Substitutions in a minibinder against a Paraburkholderia Hpt domain-containing protein

The starting design is a 63-residue minibinder with three helices, and the model cannot say with confidence where it sits on its target, an Hpt domain-containing protein from Paraburkholderia. All structures and outcomes here come from a structural model, so they are plausible predictions that no measurement has checked.

The target sequence, which may be one domain of the protein: MSRSRRMVADRSIWPGELAGDFVSTITALKPTSDLERAELIRDVVDAFRRLQNSVLRFVQMFAEDGDAELASGADALALHELLSILARQAEAAGFGRLRELRVAIRHARSAGQSRDVIFSASLSLNAEAMNKVVNEFERLDATFVGLCVEHVLNRHFPQRLLERVSST

The starting binder: MLTLEEKAEIILEELADENSSAREIYEILFEVYREEGFSEARAAYKLMELVENFDKKAKRKKR

Predicted structure:
């Protein structure tokens, strides 16, 4: 936004901007080589693993505060199980941003379904679909990490939750 | 010369002494990591590590 729209409207003079967008379109249309597809699948797997780890760490931070019953087995749980545990923990703890957490959980479940579809249709996958899932996992990962950090900081620093909840 | 982690710990303690909100602490420290060149996801992850270490130290001191 600040880069492509902030200045002039001379489209034909900047072939790099058109070429960048055009190259992205061409890549999405072409069948990916077996090597490029394997690399994109790895990117999806890696982004999912990072998201799962971040959710796991969030669960563990809550478990240290209350019913610490899952710390030693939680790294074997599927993402959807971790998300369910996290929702229960946050509700029980009165987490100050429960609404935002629930939205993130819903989106993470949806992104996980998109991943499953990609893996089930591997012969017809395209690069755009895989990159879109990677980007969604990375955005969700940052969201869960941010919420987790806020939880930990609120435990150690006085915060007036009344100011935030006053939005009744 | 301080490491990035040492700078971040000092900033965290100074902000806590100033009664900064959790949101303000997050935003300032997040920007510290972003200035070091970390992506948004990596900056958030580094901040999670920082607060986890802080939480562990705080729990041990209560003993």
């Amino acid at each position: 936004m600040s880069r492509s729209r902030r200045m002039v409207a001379d489209r034909s003079i900047w072939p790099g901007e058109l070429a960048g967008d055009f190259v992205s379109t061409i890549t999405a249309l072409k069948p990916t080589s077996d090597l490029e597809r394997a690399e994109l699948i790895r990117d999806v797997v890696d982004a999912f693993r990072r998201l799962q780890n971040s959710v796991l760490r969030f669960v563990q931070m809550f478990a240290e505060d209350g019913d610490a019953e899952l710390a030693s087995g939680a790294d074997a749980l599927a993402l959807h199980e971790l998300l369910s545990i996290l929702a229960r923990q946050a509700e029980a703890a009165g987490f100050g941003r429960l609404r935002e957490l629930r939205v993130a959980i819903r989106h993470a479940r949806s992104a996980g379904q998109s991943r499953d579809v990609i893996f089930s249709a591997s012969l017809s996958l395209n690069a755009e679909a895989m990159n879109k899932v990677v980007n969604e996992f990375e955005r969700l990962d940052a969201t869960f990490v941010g919420l987790c950090v806020e939880h930990v900081l609120n435990r150690h620093f006085p915060q007036r939750l009344l100011e935030r909840v006053s939005s009744t | 010369m301080l490491t990035l982690e040492e700078k971040a710990e000092i900033i965290l303690e100074e902000l806590a002494d100033e009664n900064s909100s959790a949101r303000e602490i997050y935003e300032i420290l997040f920007e510290v990591y972003r200035e070091e060149g970390f992506s948004e996801a990596r900056a958030a992850y580094k901040l999670m590590e920082l607060v986890e270490n802080f939480d562990k130290k705080a729990k041990r001191k209560k003993r």

Each round makes one substitution in the parent, the best binder so far, and is judged against it.

Round 1 makes A22N in the binder's second helix and ranks about the same as the parent. Neither version has a reliable placement on the target, so there are no contacts to compare. Ala22 stays.

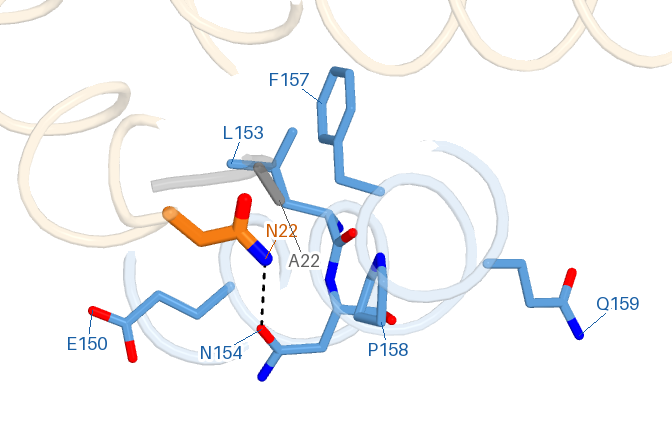
A22N with target residues including Glu150, Leu153 and Asn154; in all close-ups the old side chain is gray, the new one orange and the target's residues blue. In every panel, a dashed line is a polar contact in that particular model; the text counts only contacts that most of the models share.

Round 2, D55W in the third helix, ranks worse. A short acidic side chain becomes a bulky aromatic one, but with the pose uncertain before and after, no contact accounts for the decline.

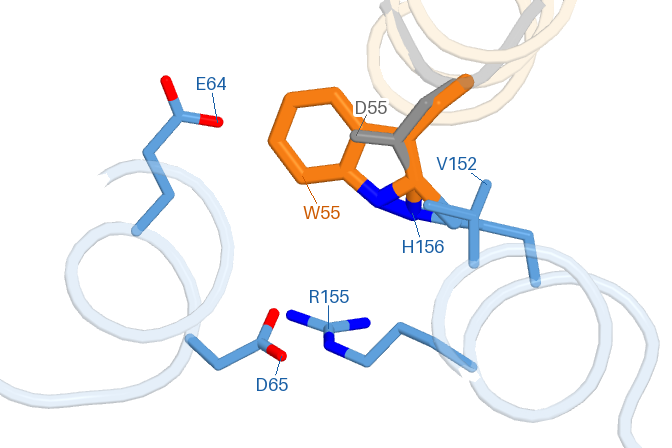
D55W with target Val152, Arg155 and His156, the old binder laid onto the new pose.

Round 3 tries F54D next door, and the calculation disfavors it. Trading a hydrophobic ring for a charge could cost packing within the binder or against the target; without a dependable pose, the cause stays open.

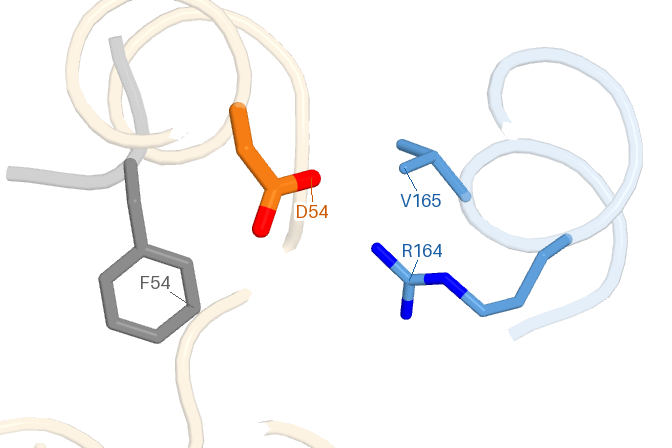
F54D with target Arg164 and Val165, the old binder laid onto the new pose.

In round 4, M48I ranks lower. Isoleucine is hydrophobic like methionine, but branches near the backbone and is less adaptable. The binder still has no settled position, so the contacts offer no explanation, and the starting design remains the parent.

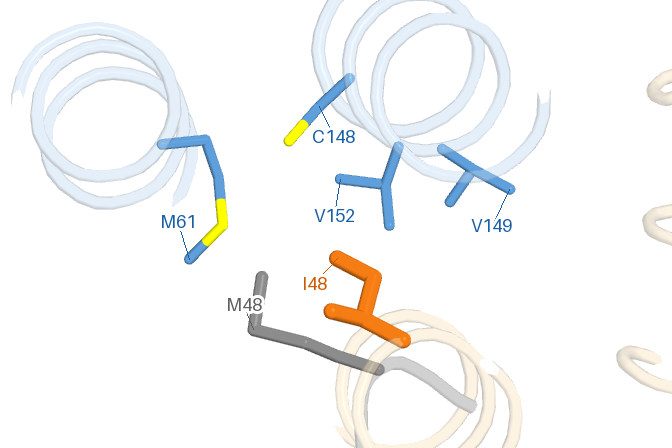
M48I with target Met61, Cys148, Val149 and Val152, the old binder laid onto the new pose.

Round 5 makes V51M, also in the third helix, and ranks better. The model now places the binder with confidence, with its Met51 lying against target Cys148, Val149 and Val152. These form a nonpolar patch on a target helix, and the longer, flexible methionine probably reaches it where valine falls short. V51M is carried forward into the new parent.

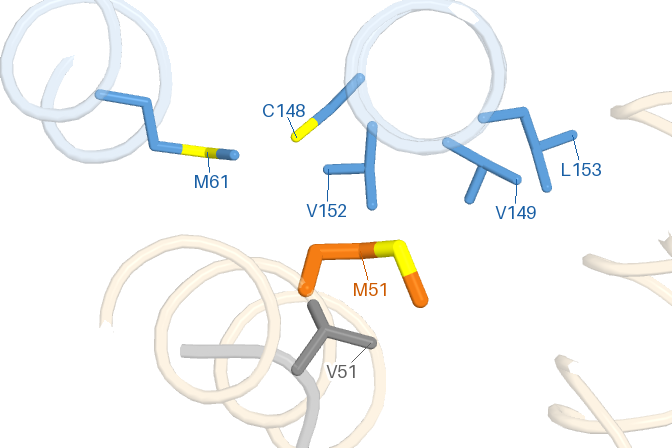
V51M with target Cys148, Val149 and Val152.

Round 6, E24S in the second helix, is disfavored by the calculation. Neither glutamate nor serine holds a consistent contact with the target, yet the binder's Met51 loses touch with target Cys148. The effect seems indirect, perhaps because serine supports a helix less well than glutamate. Glu24 is retained.

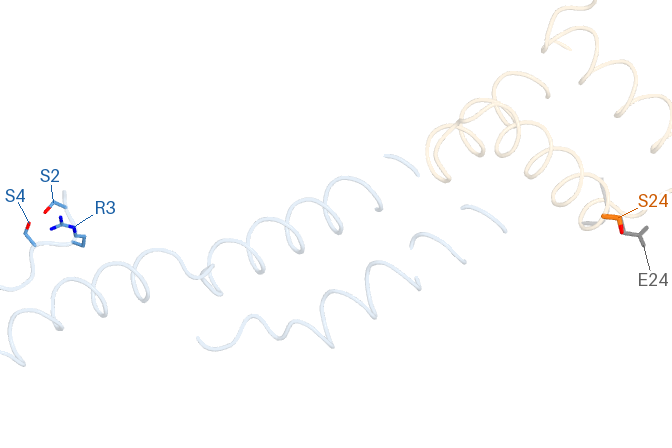
E24S with target Ser2, Arg3 and Ser4.

With A16E in round 7, the modelled interface deteriorates. This first-helix position rests against target Phe157 before and after, but the binder shifts. Its Tyr26 and Leu47 come onto target Val149 and its Met48 onto Met61, while its Ile25 leaves Val149 and its Met51 leaves Cys148. A longer, charged side chain may fit poorly beside the aromatic ring, and the new contacts evidently do not compensate.

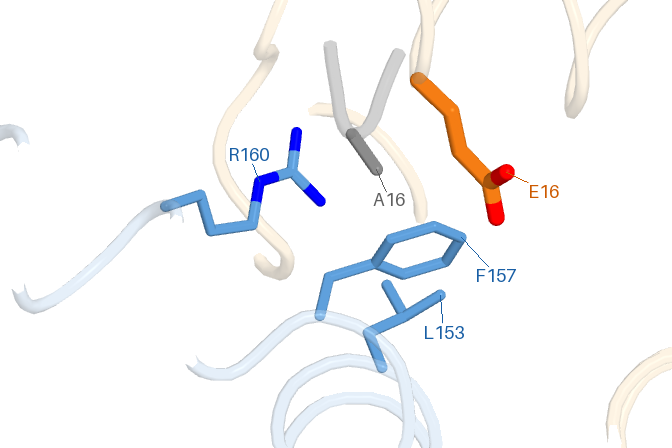
A16E with target Leu153, Phe157 and Arg160.

Round 8 places E13L in the first helix, and the ranking is essentially unchanged. Glutamate only grazes target Phe157, whereas leucine settles against it, and the binder's Glu52 gains contact with target Met61. Leucine is a reasonable partner for a ring, but the added packing brings no clear advantage and is not carried forward.

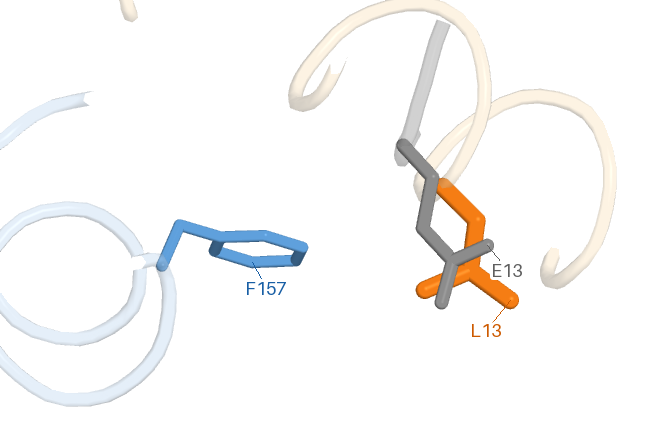
E13L with target Phe157.

Round 9, S21T in the loop between the first two helices, ranks level with the parent. Serine brushes target Arg160, and threonine brushes Leu153 and Arg164 as well. All these contacts are marginal, which may be why an extra methyl group matters so little. Ser21 stays.

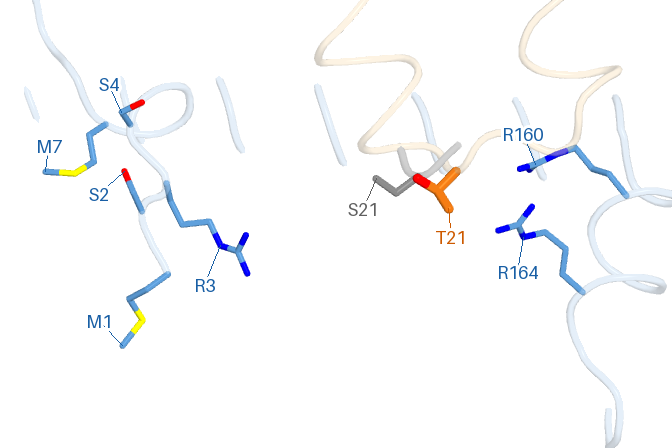
S21T with target residues including Arg160 and Arg164.

In round 10, D55E ranks worse. The parent's Asp55 lies against target Met61, forms a salt bridge with Arg155 and hydrogen-bonds to His156. Glutamate keeps all of this and adds a hydrogen bond to target His151, while binder Met51 and Glu52 both gain contact with Met61. The contacts do not explain the decline, though the longer side chain may be harder to accommodate.

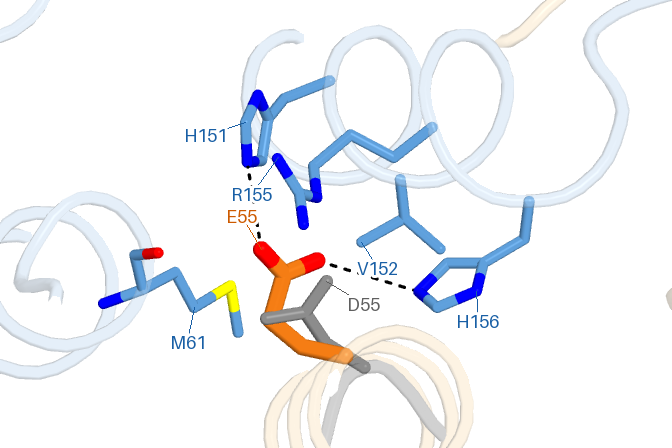
D55E with target Met61, His151, Arg155 and His156.

Round 11 tries A16Y, which ranks lower. Tyrosine meets target Phe157 as alanine does, but the binder's Phe54 loses its own contact with that ring. Binder Ile25 and Met51 also part from target Val149 and Cys148, respectively, while binder Glu52 gains Met61 and Asp55 gains Val152. Glutamate at position 16 costs the same Ile25 and Met51 contacts, suggesting that a small residue here lets the other helices seat properly.

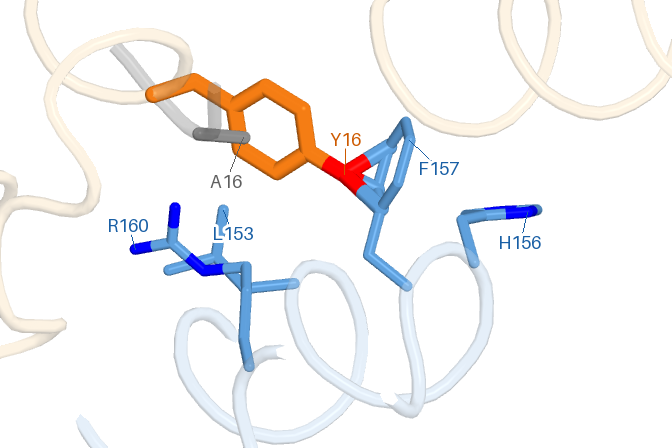
A16Y with target Leu153, His156, Phe157 and Arg160.

Round 12, N19E in the binder's loop, leaves the ranking about where it is. Asparagine rests against target Glu163, and glutamate puts a negative charge close to that same acidic residue. The expected repulsion has little apparent cost, possibly because a loop side chain can adjust or stay solvated. The parent keeps Asn19.

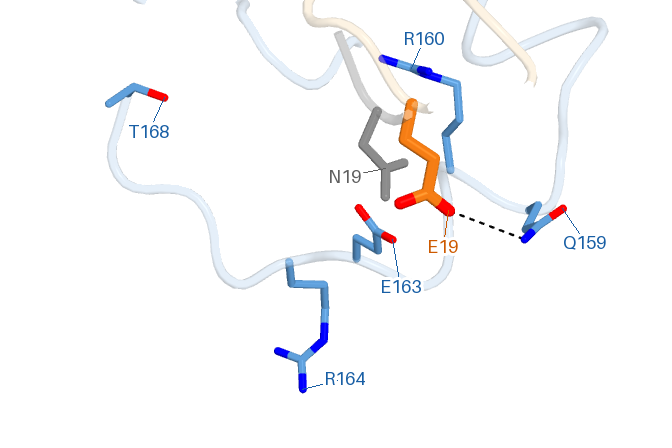
N19E with target Arg160, Glu163 and Arg164.

Round 13 makes A22E, and the calculation strongly disfavors it. The parent's Ala22 sits directly against target Glu150; with glutamate there, the model can no longer place the binder reliably. A larger, like-charged group at such close quarters probably brings both crowding and repulsion. The neutral result for A22N cannot separate the two, since it comes from a design with no settled pose to lose.

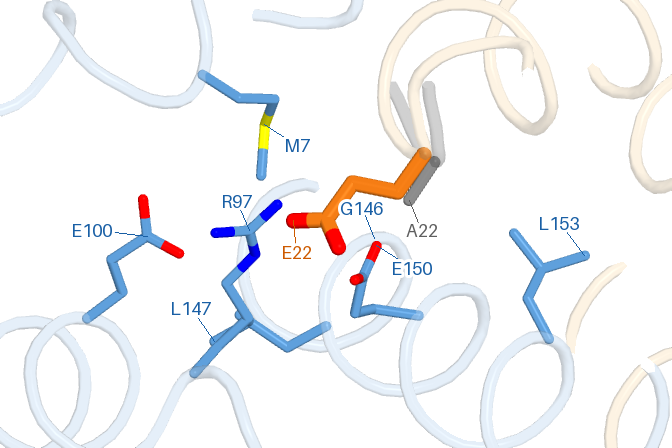
A22E with target Gly146, Glu150 and Leu153, the variant laid onto the earlier design's pose.

In round 14, D55N ranks on a par with the parent. Asparagine keeps the hydrogen bond to target His156 but gives up the Arg155 salt bridge and the contact with Met61, which binder Glu52 now touches. The charge thus appears dispensable. Since the larger glutamate and tryptophan both rank worse, size seems to matter more at this position. Asp55 is retained.

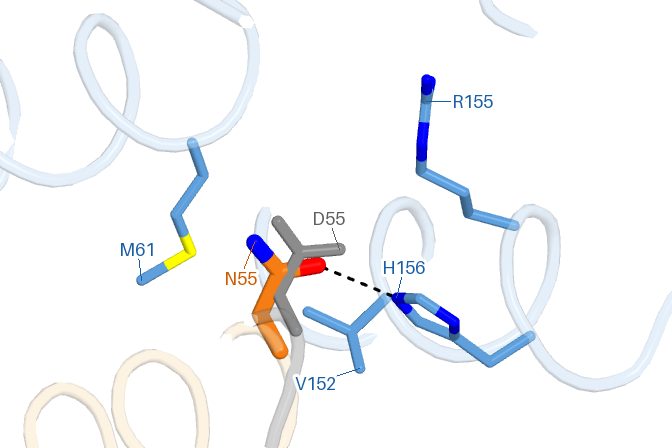
D55N with target Met61, Arg155 and His156.

Round 15, F54N, ranks far worse. In the parent, Phe54 nestles among target Val152, His156 and Phe157, where its ring can meet both aliphatic and aromatic surfaces. With the smaller, polar asparagine, confidence in the pose disappears, suggesting that this packing helps anchor the binder.

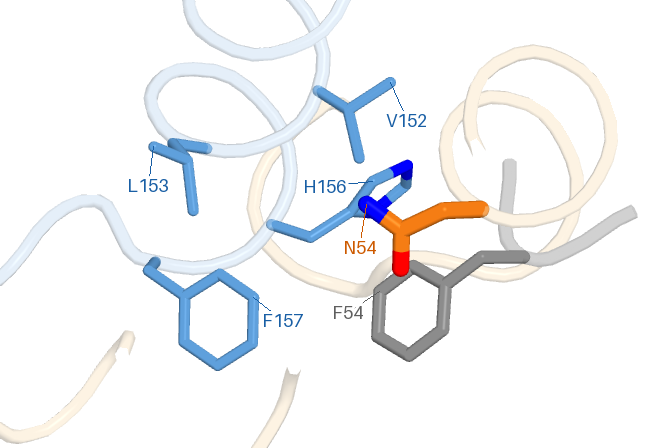
F54N with target Val152, His156 and Phe157, the variant laid onto the earlier design's pose.

With F54S in round 16, the modelled interface deteriorates sharply. Serine offers little to replace the ring against target Val152, His156 and Phe157, and the placement again becomes uncertain. Aspartate, asparagine and serine all rank below phenylalanine, which points to a need for hydrophobic bulk, although other large nonpolar residues are untested.

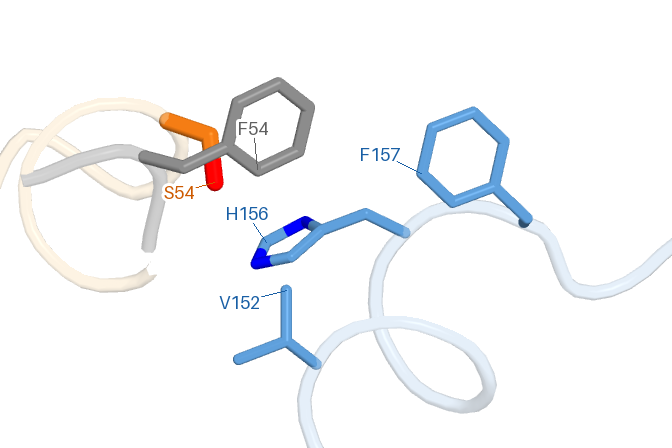
F54S with target Val152, His156 and Phe157, the variant laid onto the earlier design's pose.

Round 17 makes L47Y in the third helix and ranks far lower. The parent's Leu47 makes only glancing contact with target Val145, yet the tyrosine variant has no dependable pose. The rigid ring and its hydroxyl may crowd the interface or disturb the binder's own core; a light contact need not mean spare room.

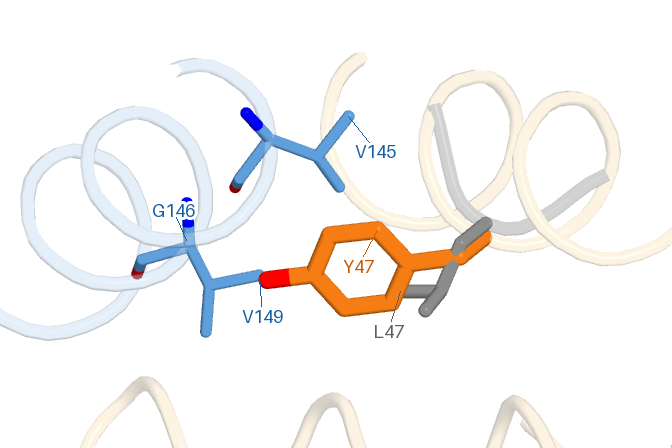
L47Y with target Val145, Gly146 and Val149, the variant laid onto the earlier design's pose.

Round 18 makes A44V in the same helix and ranks far higher. Alanine scarcely reaches target Asp141, whereas valine fits against Asp141, Ala142 and Val145. Its two extra methyl groups probably fill a shallow gap, extending the packing along the target helix that binder Met51 already meets. A44V is carried forward alongside V51M.

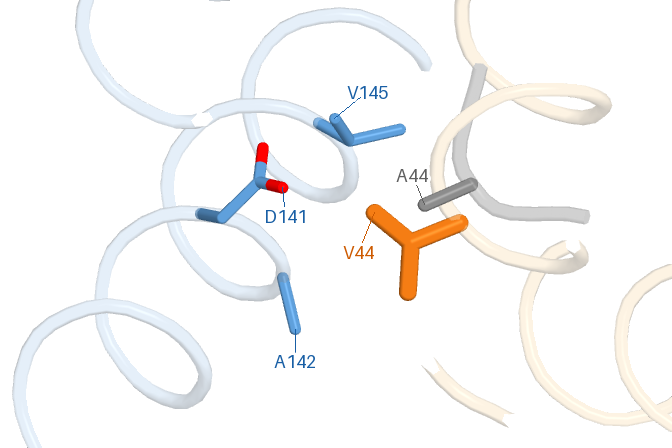
A44V with target Asp141, Ala142 and Val145.

Round 19, D55Y, is heavily disfavored by the calculation. In this parent, Asp55 touches target Met61 and hydrogen-bonds to His156, and with tyrosine the binder loses its well-defined placement. This fits the reading that position 55 needs a short side chain: asparagine is tolerated, while every larger replacement tried ranks lower.

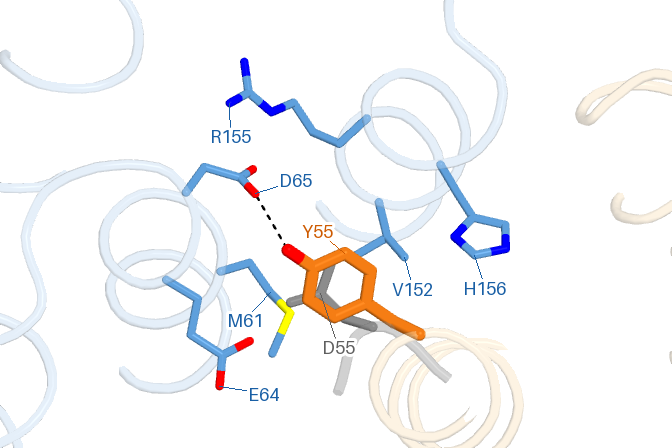
D55Y with target Met61, Val152, Arg155 and His156.

The best design overall carries V51M and A44V, ranks far better than the start, and has a confidently predicted interface. Its sequence is: MLTLEEKAEIILEELADENSSAREIYEILFEVYREEGFSEARAVYKLMELMENFDKKAKRKKR

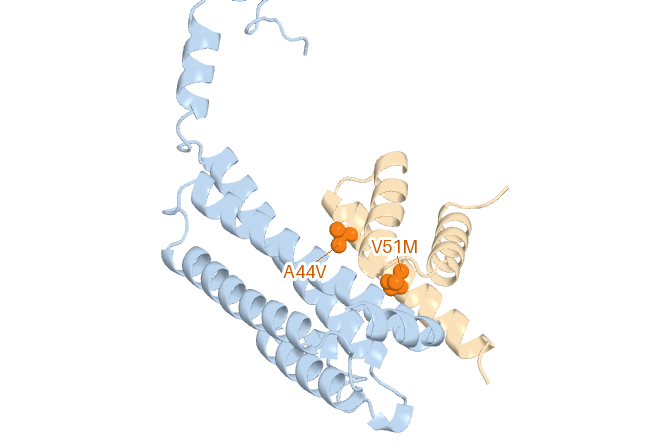
The whole final complex, with the target pale blue, the binder pale orange and the side chains changed by A44V and V51M as orange spheres.

The predictions favor a binder that lays well-fitted nonpolar side chains along the target helix from Asp141 to His156 and onto the adjoining Phe157. The binder's third helix carries much of this interface. It does best with a compact hydrophobic valine at 44 against target Asp141, Ala142 and Val145, a long, flexible methionine at 51 against Cys148, Val149 and Val152, and a phenylalanine ring at 54 against Val152, His156 and Phe157. Methionine is preferred to isoleucine at 48, where it ends up against target Arg57, Val145 and Cys148, though that comparison predates a reliable pose. Position 55 suits a short polar residue, aspartate or asparagine, that can hydrogen-bond to target His156. On the other helices, small alanines are favored at 16, facing target Phe157, and at 22, facing Val149 and Glu150.

Other modelled contacts support these positions but are untested by substitution. Binder Ile25 covers target Val149 and Leu153, and binder Tyr26 covers Ala142, Val145 and Gly146. Binder Glu52 forms a salt bridge with target Arg57, and binder Ser20 makes a backbone hydrogen bond with Arg160.

The calculation argues against small polar residues at binder position 54, larger side chains at 16 and 55, tyrosine at 47, serine at 24, and glutamate at 22 opposite target Glu150. The changes tried at 13, 19 and 21 make little difference. Added contacts alone do not lift the ranking; the predicted gains come from modestly enlarging nonpolar side chains that face the target's hydrophobic stripe.